Reviewing an antibody Fv against a bacterial YcfA protein

The surface covered by the binder consisted of a short stretch of helix, parts of two strands and the adjoining loops, and it mixed exposed hydrophobic side chains with basic ones. It belonged to YcfA, a predicted bacterial RNA binding protein with a dsRBD-like fold, from the HicA-like mRNA interferase family.

Target sequence: MRLPHEDTCPYRWDTMPDMKVKEFISLLERDGWIQVRQKGSHRQFRHPTKPGTVTVAGKPSADIPPGTLASALKQAGLTLGE

Starting Fv: VH: QVQLQESGPGLVKPSETLSLTCTVSGFLSDDDFFWWVRQAPGKGLEWLGVIGYYGIPIYNTPFTSRLTISVDTSKNQFSLKLSSVTAADTAVYYCARWDEDLDPHWGQGTLVTVSS VL: EIVLTQSPDFQSVTPKEKVTITCRASQSVSNYLHWYQQKPDQSPKLLIKHASTLQSGIPSRFSGSGSGTDFTLTINSLEAEDAATYYCQQVYGQSFTFGQGTKLEIK

Computed backbone of the complex, before any changes:
Amino acid sequence: MRLPHEDTCPYRWDTMPDMKVKEFISLLERDGWIQVRQKGSHRQFRHPTKPGTVTVAGKPSADIPPGTLASALKQAGLTLGE
Amino acid sequence: QVQLQESGPGLVKPSETLSLTCTVSGFLSDDDFFWWVRQAPGKGLEWLGVIGYYGIPIYNTPFTSRLTISVDTSKNQFSLKLSSVTAADTAVYYCARWDEDLDPHWGQGTLVTVSS
Amino acid sequence: EIVLTQSPDFQSVTPKEKVTITCRASQSVSNYLHWYQQKPDQSPKLLIKHASTLQSGIPSRFSGSGSGTDFTLTINSLEAEDAATYYCQQVYGQSFTFGQGTKLEIK
């Protein structure tokens, strides 16, 4: 499977932080997201005061693809710190 | 037309456990969140905590050692227990249901007095 | 802990005037701030969620604005029924604290 060519992105994908599924789940939980469903490797999270559902796919030890991580952070209303 | 109703003892002795139940008319959705909020007489609102359908709570920090919130989906109820109460815990206690659109439905509130 | 400070604590206002209530957070809460109205002996009523979203059934004279640390509730033409206490609440992260309240009375 071919990833998008990085020259068309305003940032270099090789500078995105590495993050495991388990680390992202911990980040969500620290922000108050609660797992409400799991179907196979797909976990769905909801927040008591934030709209929408965040879905996290994959085994806890797996890396999250950079584009998927960026999309999930946006859905969660989170930014990686400065 | 009340959709949520708080119930429990109106008088609790100091050092004992305050225990309340909120009964929700209709069905609990697995996307619902349930809050407890209280208000001491003449004072402002104080958020106590929230619990989801599957029983995972989040507590307001000052209460983490004394507060337990639970849900019983088979009875359409969620509950609050606050241990080691003092006169400072005298308040009107409100339960609330927040649906999937983040729209709240409140109970009427119930006064709990902590007194010898 | 995020502390919310409302201003003013109390305001006596004439009907049809514009009323502004402010809420300042001790740190950024993005747009995760709610506004409530509470009349004596009643449960709180949600007016505005997420800083600016007007709840269904709330009159359009109510509006909310702001983000980060500074938030405003505006009542554009006060009516007698708006006499109440108003609370802001931050709903950021895991702790959802209220401001101390602003009581509005009709002059």

All structures and binding changes described here were computed, not observed. Binder residues carry H: for the heavy chain or L: for the light chain, and target residues have no prefix. Numbering is sequential along each chain. Each variant was compared with the parent sequence, meaning the best design at that point.

In the starting model, H:D30 and H:D31 of CDR-H1 formed salt bridges with R37, and H:D31 also paired with R46. CDR-H2 covered G32, I34 and V36. The target loop from H47 to P51 lay between the two chains, surrounded by H:F33, H:W35, H:V50, H:L102, L:Y32, L:H50, L:V91 and L:F96.

It seemed from the prediction that H:D30P and L:F96V, when placed in the starting design, were unfavorable to binding. H:D30 had paired with R37, while L:F96 in CDR-L3 had rested against H47, P48 and T49. The variant could not be placed reliably on the target. Proline removes the charge and restricts the backbone, and valine has less reach than phenylalanine, so either replacement could have been responsible.

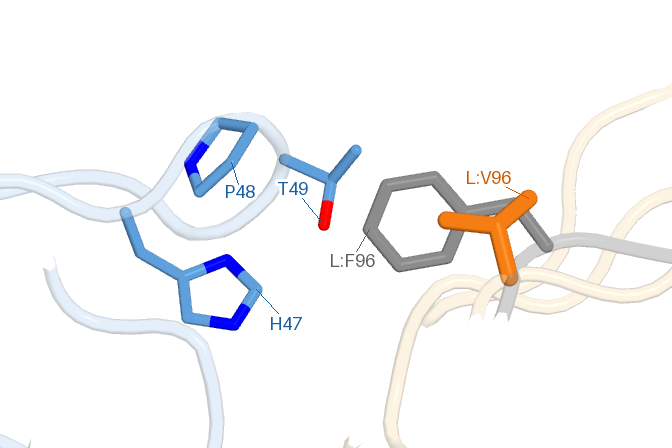
L:F96V beside H47, P48 and T49, with the old side chain in gray, the new one in orange and target residues in blue. Throughout, dashed lines are the polar contacts of just the one model drawn; the text goes by what most predictions agree on, which may be fewer bonds.

H:V50E with L:F96Y was a predicted loss for binding. Both original side chains had touched P48, and the model settled on no dependable arrangement for their replacements. A carboxylate or hydroxyl beside a proline ring may have to shed water without finding a partner, which would explain the result, although the two effects were not separated.

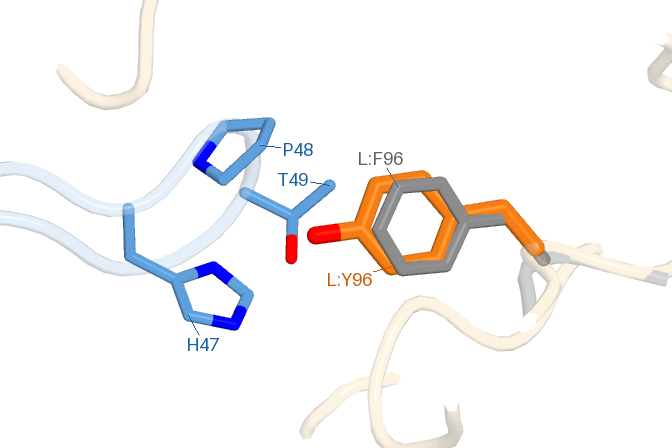
L:F96Y near H47, P48 and T49, with the variant laid onto the earlier design's pose.

H:F33Y and L:G93A, compared with the parent sequence, were predicted to reduce affinity. H:F33 had lain against R46, H47 and P48, and the backbone of L:G93 had hydrogen-bonded to H47. The new complex was too uncertain to interpret. Each replacement added very little bulk, suggesting that at least one site had no room to spare or disfavored the added group.

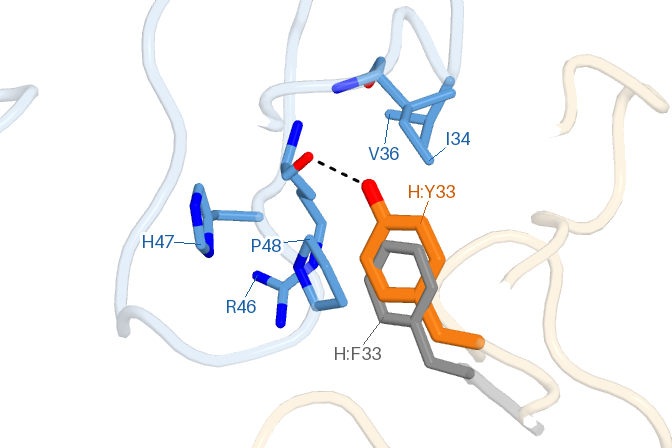
H:F33Y among I34, V36, R46, H47 and P48.

With H:W35T and H:L102T, modelled binding went down. The tryptophan had contacted T49, and the CDR-H3 leucine had stretched along T49, K50 and P51. No trustworthy structure emerged. Threonine is shorter and more polar than either residue, so the pair probably left the target loop less well enclosed.

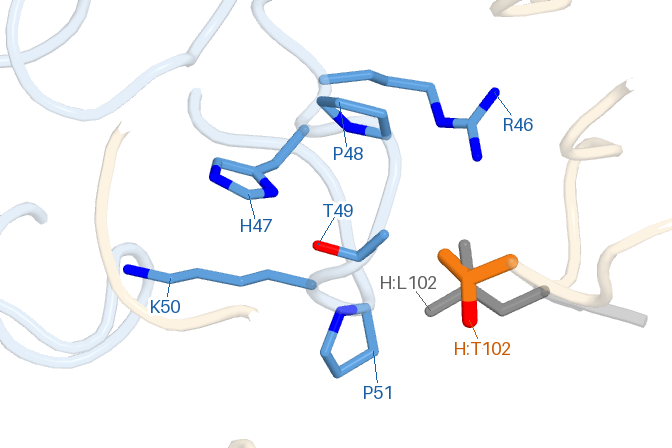
H:L102T beside the target segment from R46 to P51.

For H:D30S with H:Y54I, the computed effect on binding was strongly favorable. H:S30 exchanged the salt bridge to R37 for a hydrogen bond and packing against the same arginine. H:I54 covered Q35 as well as V36, which the tyrosine had already reached. Nearby, H:F33 gained contact with V36 and H:I56 with Q35. A compact aliphatic side chain may have let the heavy chain settle closer to the strand, but neither replacement was tested alone. Both entered the parent sequence.

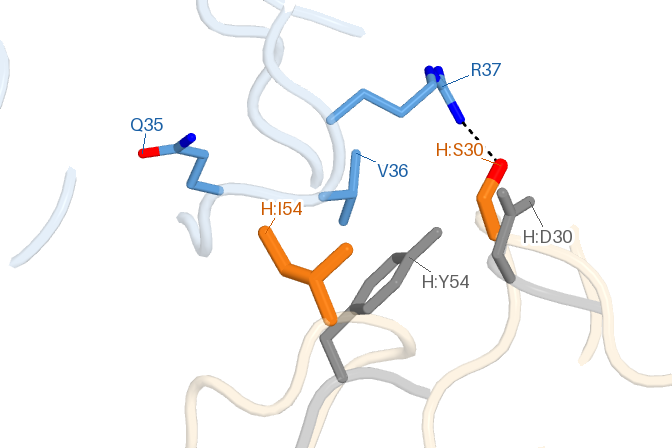
H:D30S and H:Y54I along Q35, V36 and R37.

After H:E100K and L:Q94S, the binder showed a predicted gain in affinity over its parent. H:K100 kept the backbone hydrogen bond to R46. L:Q94 had hydrogen-bonded to the backbone of R30, whereas L:S94 only grazed R30, D31 and G32. These contacts did not explain the improvement. Both replacements were carried forward.

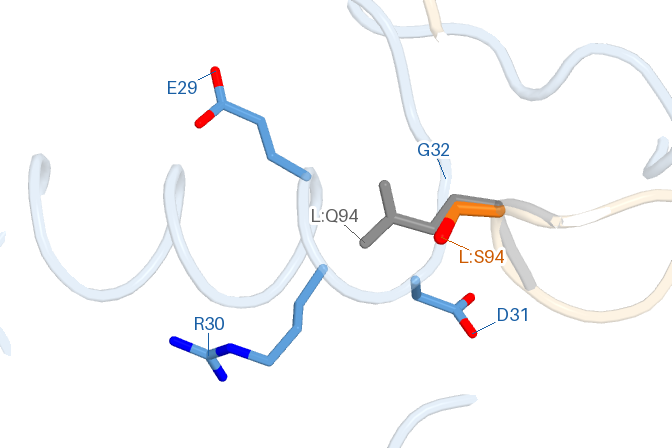
L:Q94S next to E29, R30, D31 and G32.

L:Y92D, when placed in the parent sequence, appeared favorable to modelled binding. The tyrosine had scarcely reached K50, but the aspartate formed a salt bridge with it, and H:W35 picked up contact with P48. The new carboxylate also lay close to the like charge of target D31, so attraction to the lysine presumably outweighed that repulsion. L:D92 was kept, and in this new parent L:S94 hydrogen-bonded to the backbone of R30.

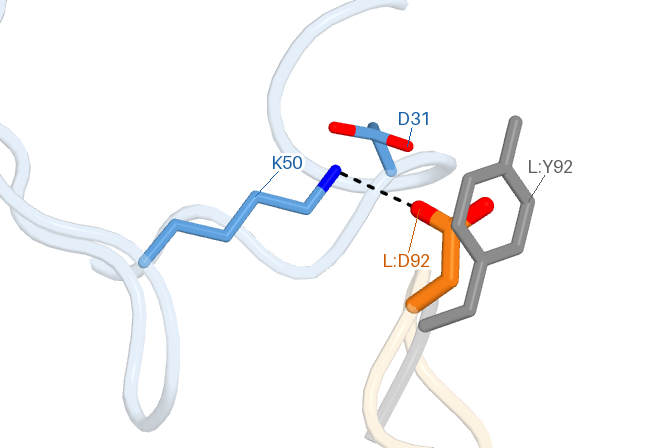
L:Y92D with target residues D31 and K50.

H:V50F with H:I54H was a computed loss for binding. H:F50 reached I34 in addition to P48, and H:H54 stayed against V36 and hydrogen-bonded to its backbone but gave up Q35. Although H:L102 gained P51, packing was lost between H:S30 and R37, H:F33 and V36, and H:W35 and P48. The new rings may have made their own contacts at the expense of their neighbors' fit.

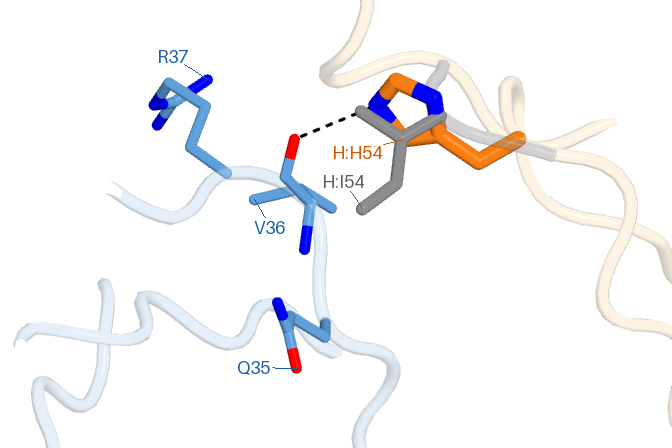
H:I54H beside Q35, V36 and R37.

Relative to the parent sequence, H:I54V and L:S94G were predicted to reduce affinity. Valine only brushed Q35 and V36, where isoleucine had packed, and glycine lost the hydrogen bond to the R30 backbone. H:S30 also ceased to pack against R37, as did H:F33 against V36. Both replacements trimmed a side chain, and either may have left it too short for its partner.

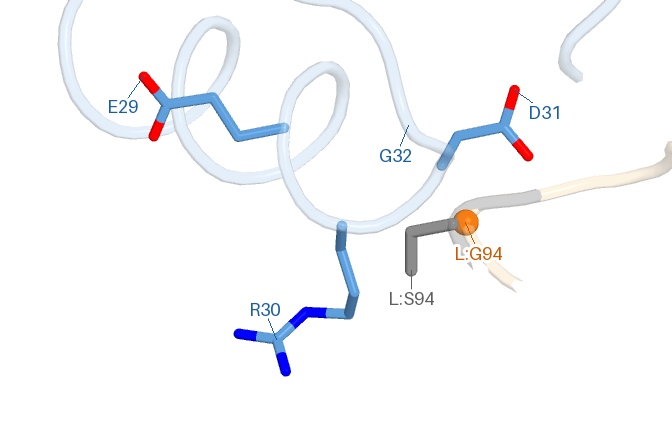
L:S94G near E29, R30, D31 and G32.

With H:F33N, predicted binding fell sharply. In the parent, the phenylalanine spanned I34, V36, R46, H47 and P48, linking both strands to the loop. The asparagine variant had no reliable placement. As this was a single replacement, the loss belonged to this position, most likely because a small polar amide could not stand in for a broad nonpolar ring.

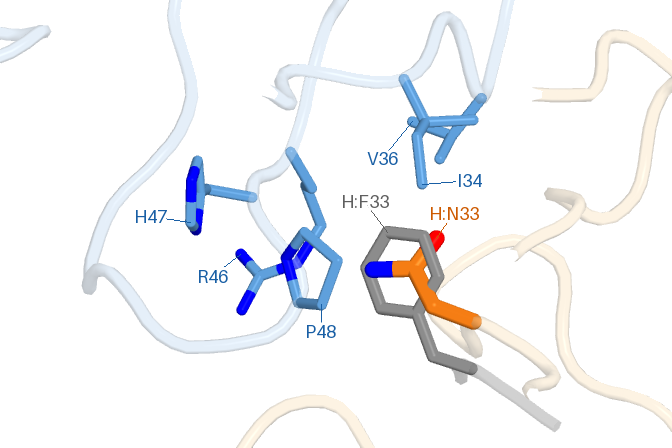
H:F33N among I34, V36, R46, H47 and P48.

For L:V91N, the computed effect on binding was strongly unfavorable. The valine had packed against T49 while its backbone hydrogen-bonded to the same residue. The variant's geometry was uncertain. Asparagine could in principle keep a backbone bond, so the likelier cause was a polar side chain in a place suited to a small hydrophobic one.

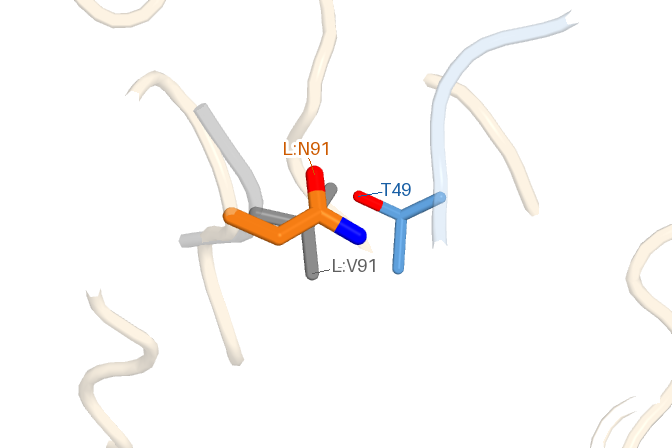
L:V91N next to T49.

After L:G93P and L:S94T, the binder showed a loss in predicted affinity. Proline retained the backbone hydrogen bond to H47 and added packing against target D31, while threonine lost the bond to R30 and only skimmed E29 through G32. L:D92 gained packing against K50, but H:W35 lost P48 and L:F96 lost H47. A stiffer, bulkier CDR-L3 may have fitted less well around the target loop.

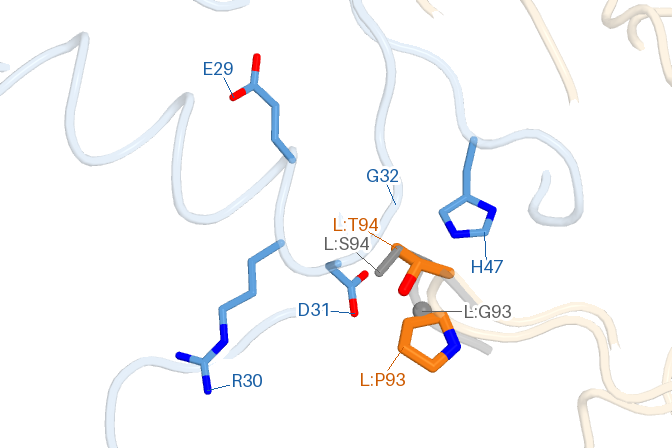
L:G93P and L:S94T with E29, R30, D31, G32 and H47.

In the model, placing H:F33L in the parent sequence seemed highly unfavorable to binding. Leucine still touched I34, R46, H47 and P48, but it missed V36 and the binder shifted. H:D31 lost its salt bridge and packing with R46, and H:W35 left T49. New contacts from H:V50 to I34, L:H34 to T49 and L:H50 to P51 did not compensate. Taken with the asparagine result, this suggested that the site needed the size and flat shape of phenylalanine as well as its hydrophobicity.

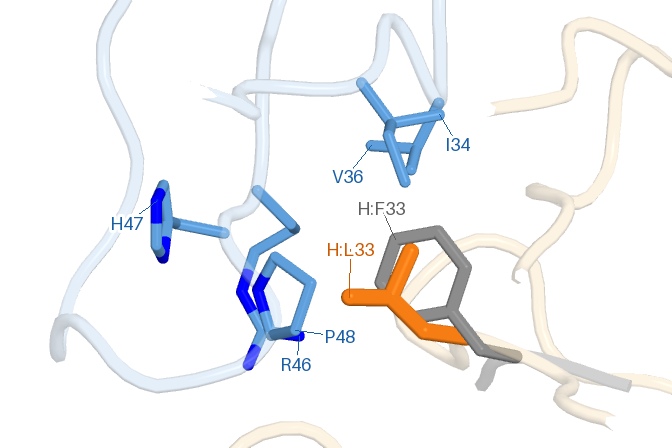
H:F33L among I34, V36, R46, H47 and P48.

H:I56W with L:S94N was a predicted loss for binding. The isoleucine had sat against I34 and Q35, whereas tryptophan, despite its size, made only glancing contact with I34. Asparagine preserved the hydrogen bond to the R30 backbone. The contacts pointed to a poor fit of the indole on the strand, though the pairing left that unproven.

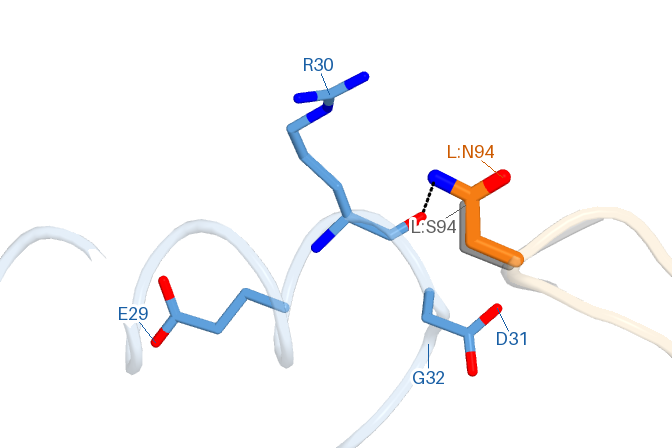
L:S94N beside E29, R30, D31 and G32.

H:S30D and H:I54H, compared with the parent sequence, were predicted to leave affinity about the same. H:D30 packed against R37 with a salt bridge in place of serine's hydrogen bond. H:H54 again kept V36 and traded Q35 for a bond to the V36 backbone. H:F33 lost V36 and H:I56 lost Q35, while H:L102 gained P51. The tie cast suspicion on H:V50F in the earlier histidine variant, although aspartate might have offset a cost of histidine here. The parent was retained.

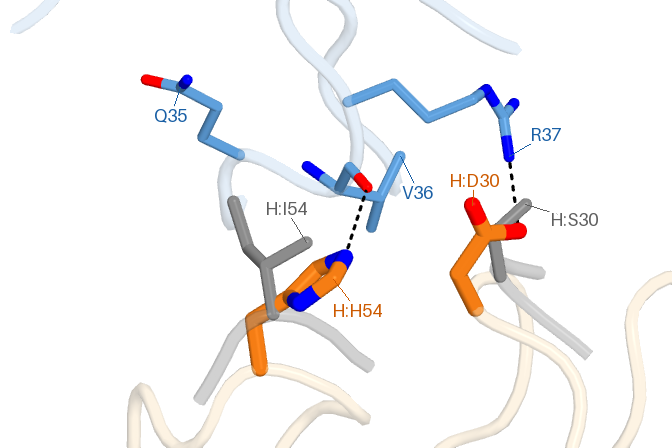
H:S30D and H:I54H along Q35, V36 and R37.

With L:Y32L and L:G93L, modelled binding dropped steeply. L:L32 still lay against K50, as the tyrosine had, but L:L93 lost the backbone hydrogen bond to H47 and hardly touched target D31. That missing bond was a plausible cause, though removal of the aromatic ring beside K50 could also have contributed.

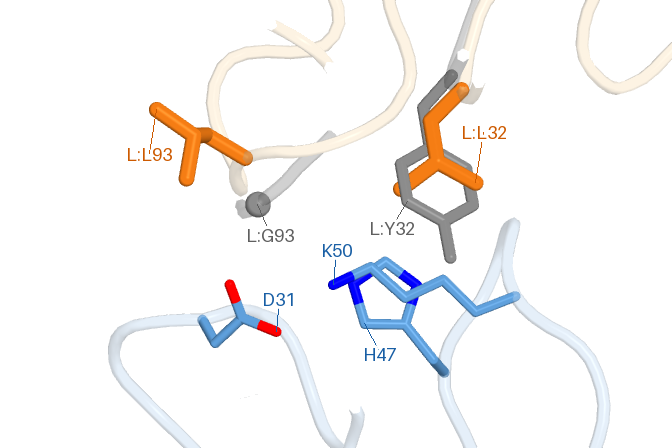
L:G93L and L:Y32L with D31, H47 and K50.

After H:F33Y and H:K100W, the binder showed a large loss in predicted affinity. H:F33 had covered the patch formed by I34, V36 and R46 through P48, and H:K100 had bonded to R46 through its backbone. No credible complex was obtained. Both variants containing H:Y33 fared worse, consistent with a poorly accommodated hydroxyl, but each included another replacement, and the bulky tryptophan may have mattered here.

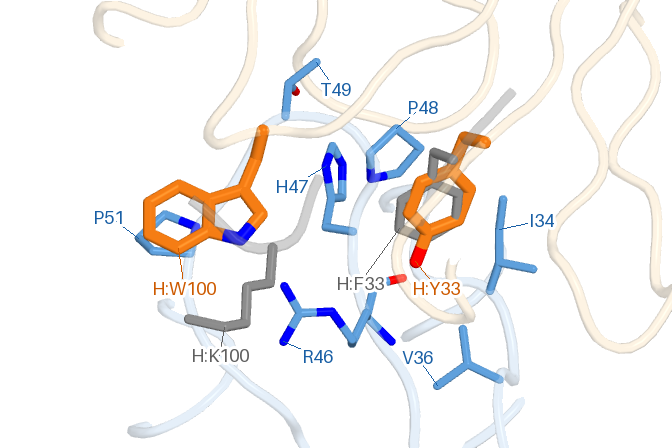
H:F33Y and H:K100W with I34, V36, R46, H47, P48, T49 and P51.

The best design overall carried H:D30S, H:Y54I, H:E100K, L:Y92D and L:Q94S. It was predicted to bind far better than the start, and its interface was modelled with confidence.

Final Fv: VH: QVQLQESGPGLVKPSETLSLTCTVSGFLSSDDFFWWVRQAPGKGLEWLGVIGYIGIPIYNTPFTSRLTISVDTSKNQFSLKLSSVTAADTAVYYCARWDKDLDPHWGQGTLVTVSS VL: EIVLTQSPDFQSVTPKEKVTITCRASQSVSNYLHWYQQKPDQSPKLLIKHASTLQSGIPSRFSGSGSGTDFTLTINSLEAEDAATYYCQQVDGSSFTFGQGTKLEIK

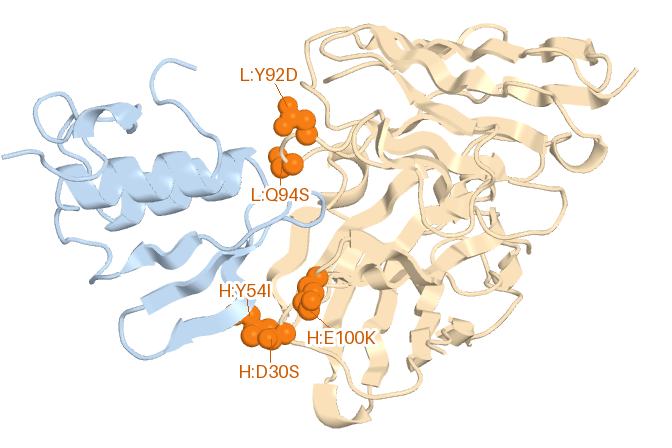
The whole final complex, with the target in pale blue, the binder in pale orange and side chains that differ from the start as orange spheres.

The predictions favored a close-fitting nonpolar center around I34, V36, P48 and T49. The firmest evidence was for phenylalanine at H:33 and a small hydrophobic residue, valine, at L:91, where single replacements were very costly. H:W35, H:V50, H:L102 and L:F96 completed that center, though they were changed only in pairs. Along the strand, the favored design had isoleucines at H:54 and H:56, with histidine tolerated at H:54 alongside H:D30.

Around the center, the predictions favored polar or acidic partners for the basic side chains: serine or aspartate at H:30 for R37, the unvaried H:D31 for R37 and R46, and most clearly aspartate at L:92 for K50. Glycine at L:93, serine at L:94 and lysine at H:100 supplied hydrogen bonds to H47, R30 and R46, respectively. The computed results argued against shrinking the central side chains or making them polar and, less firmly, against large rings at H:50 or H:56 and added bulk at L:93.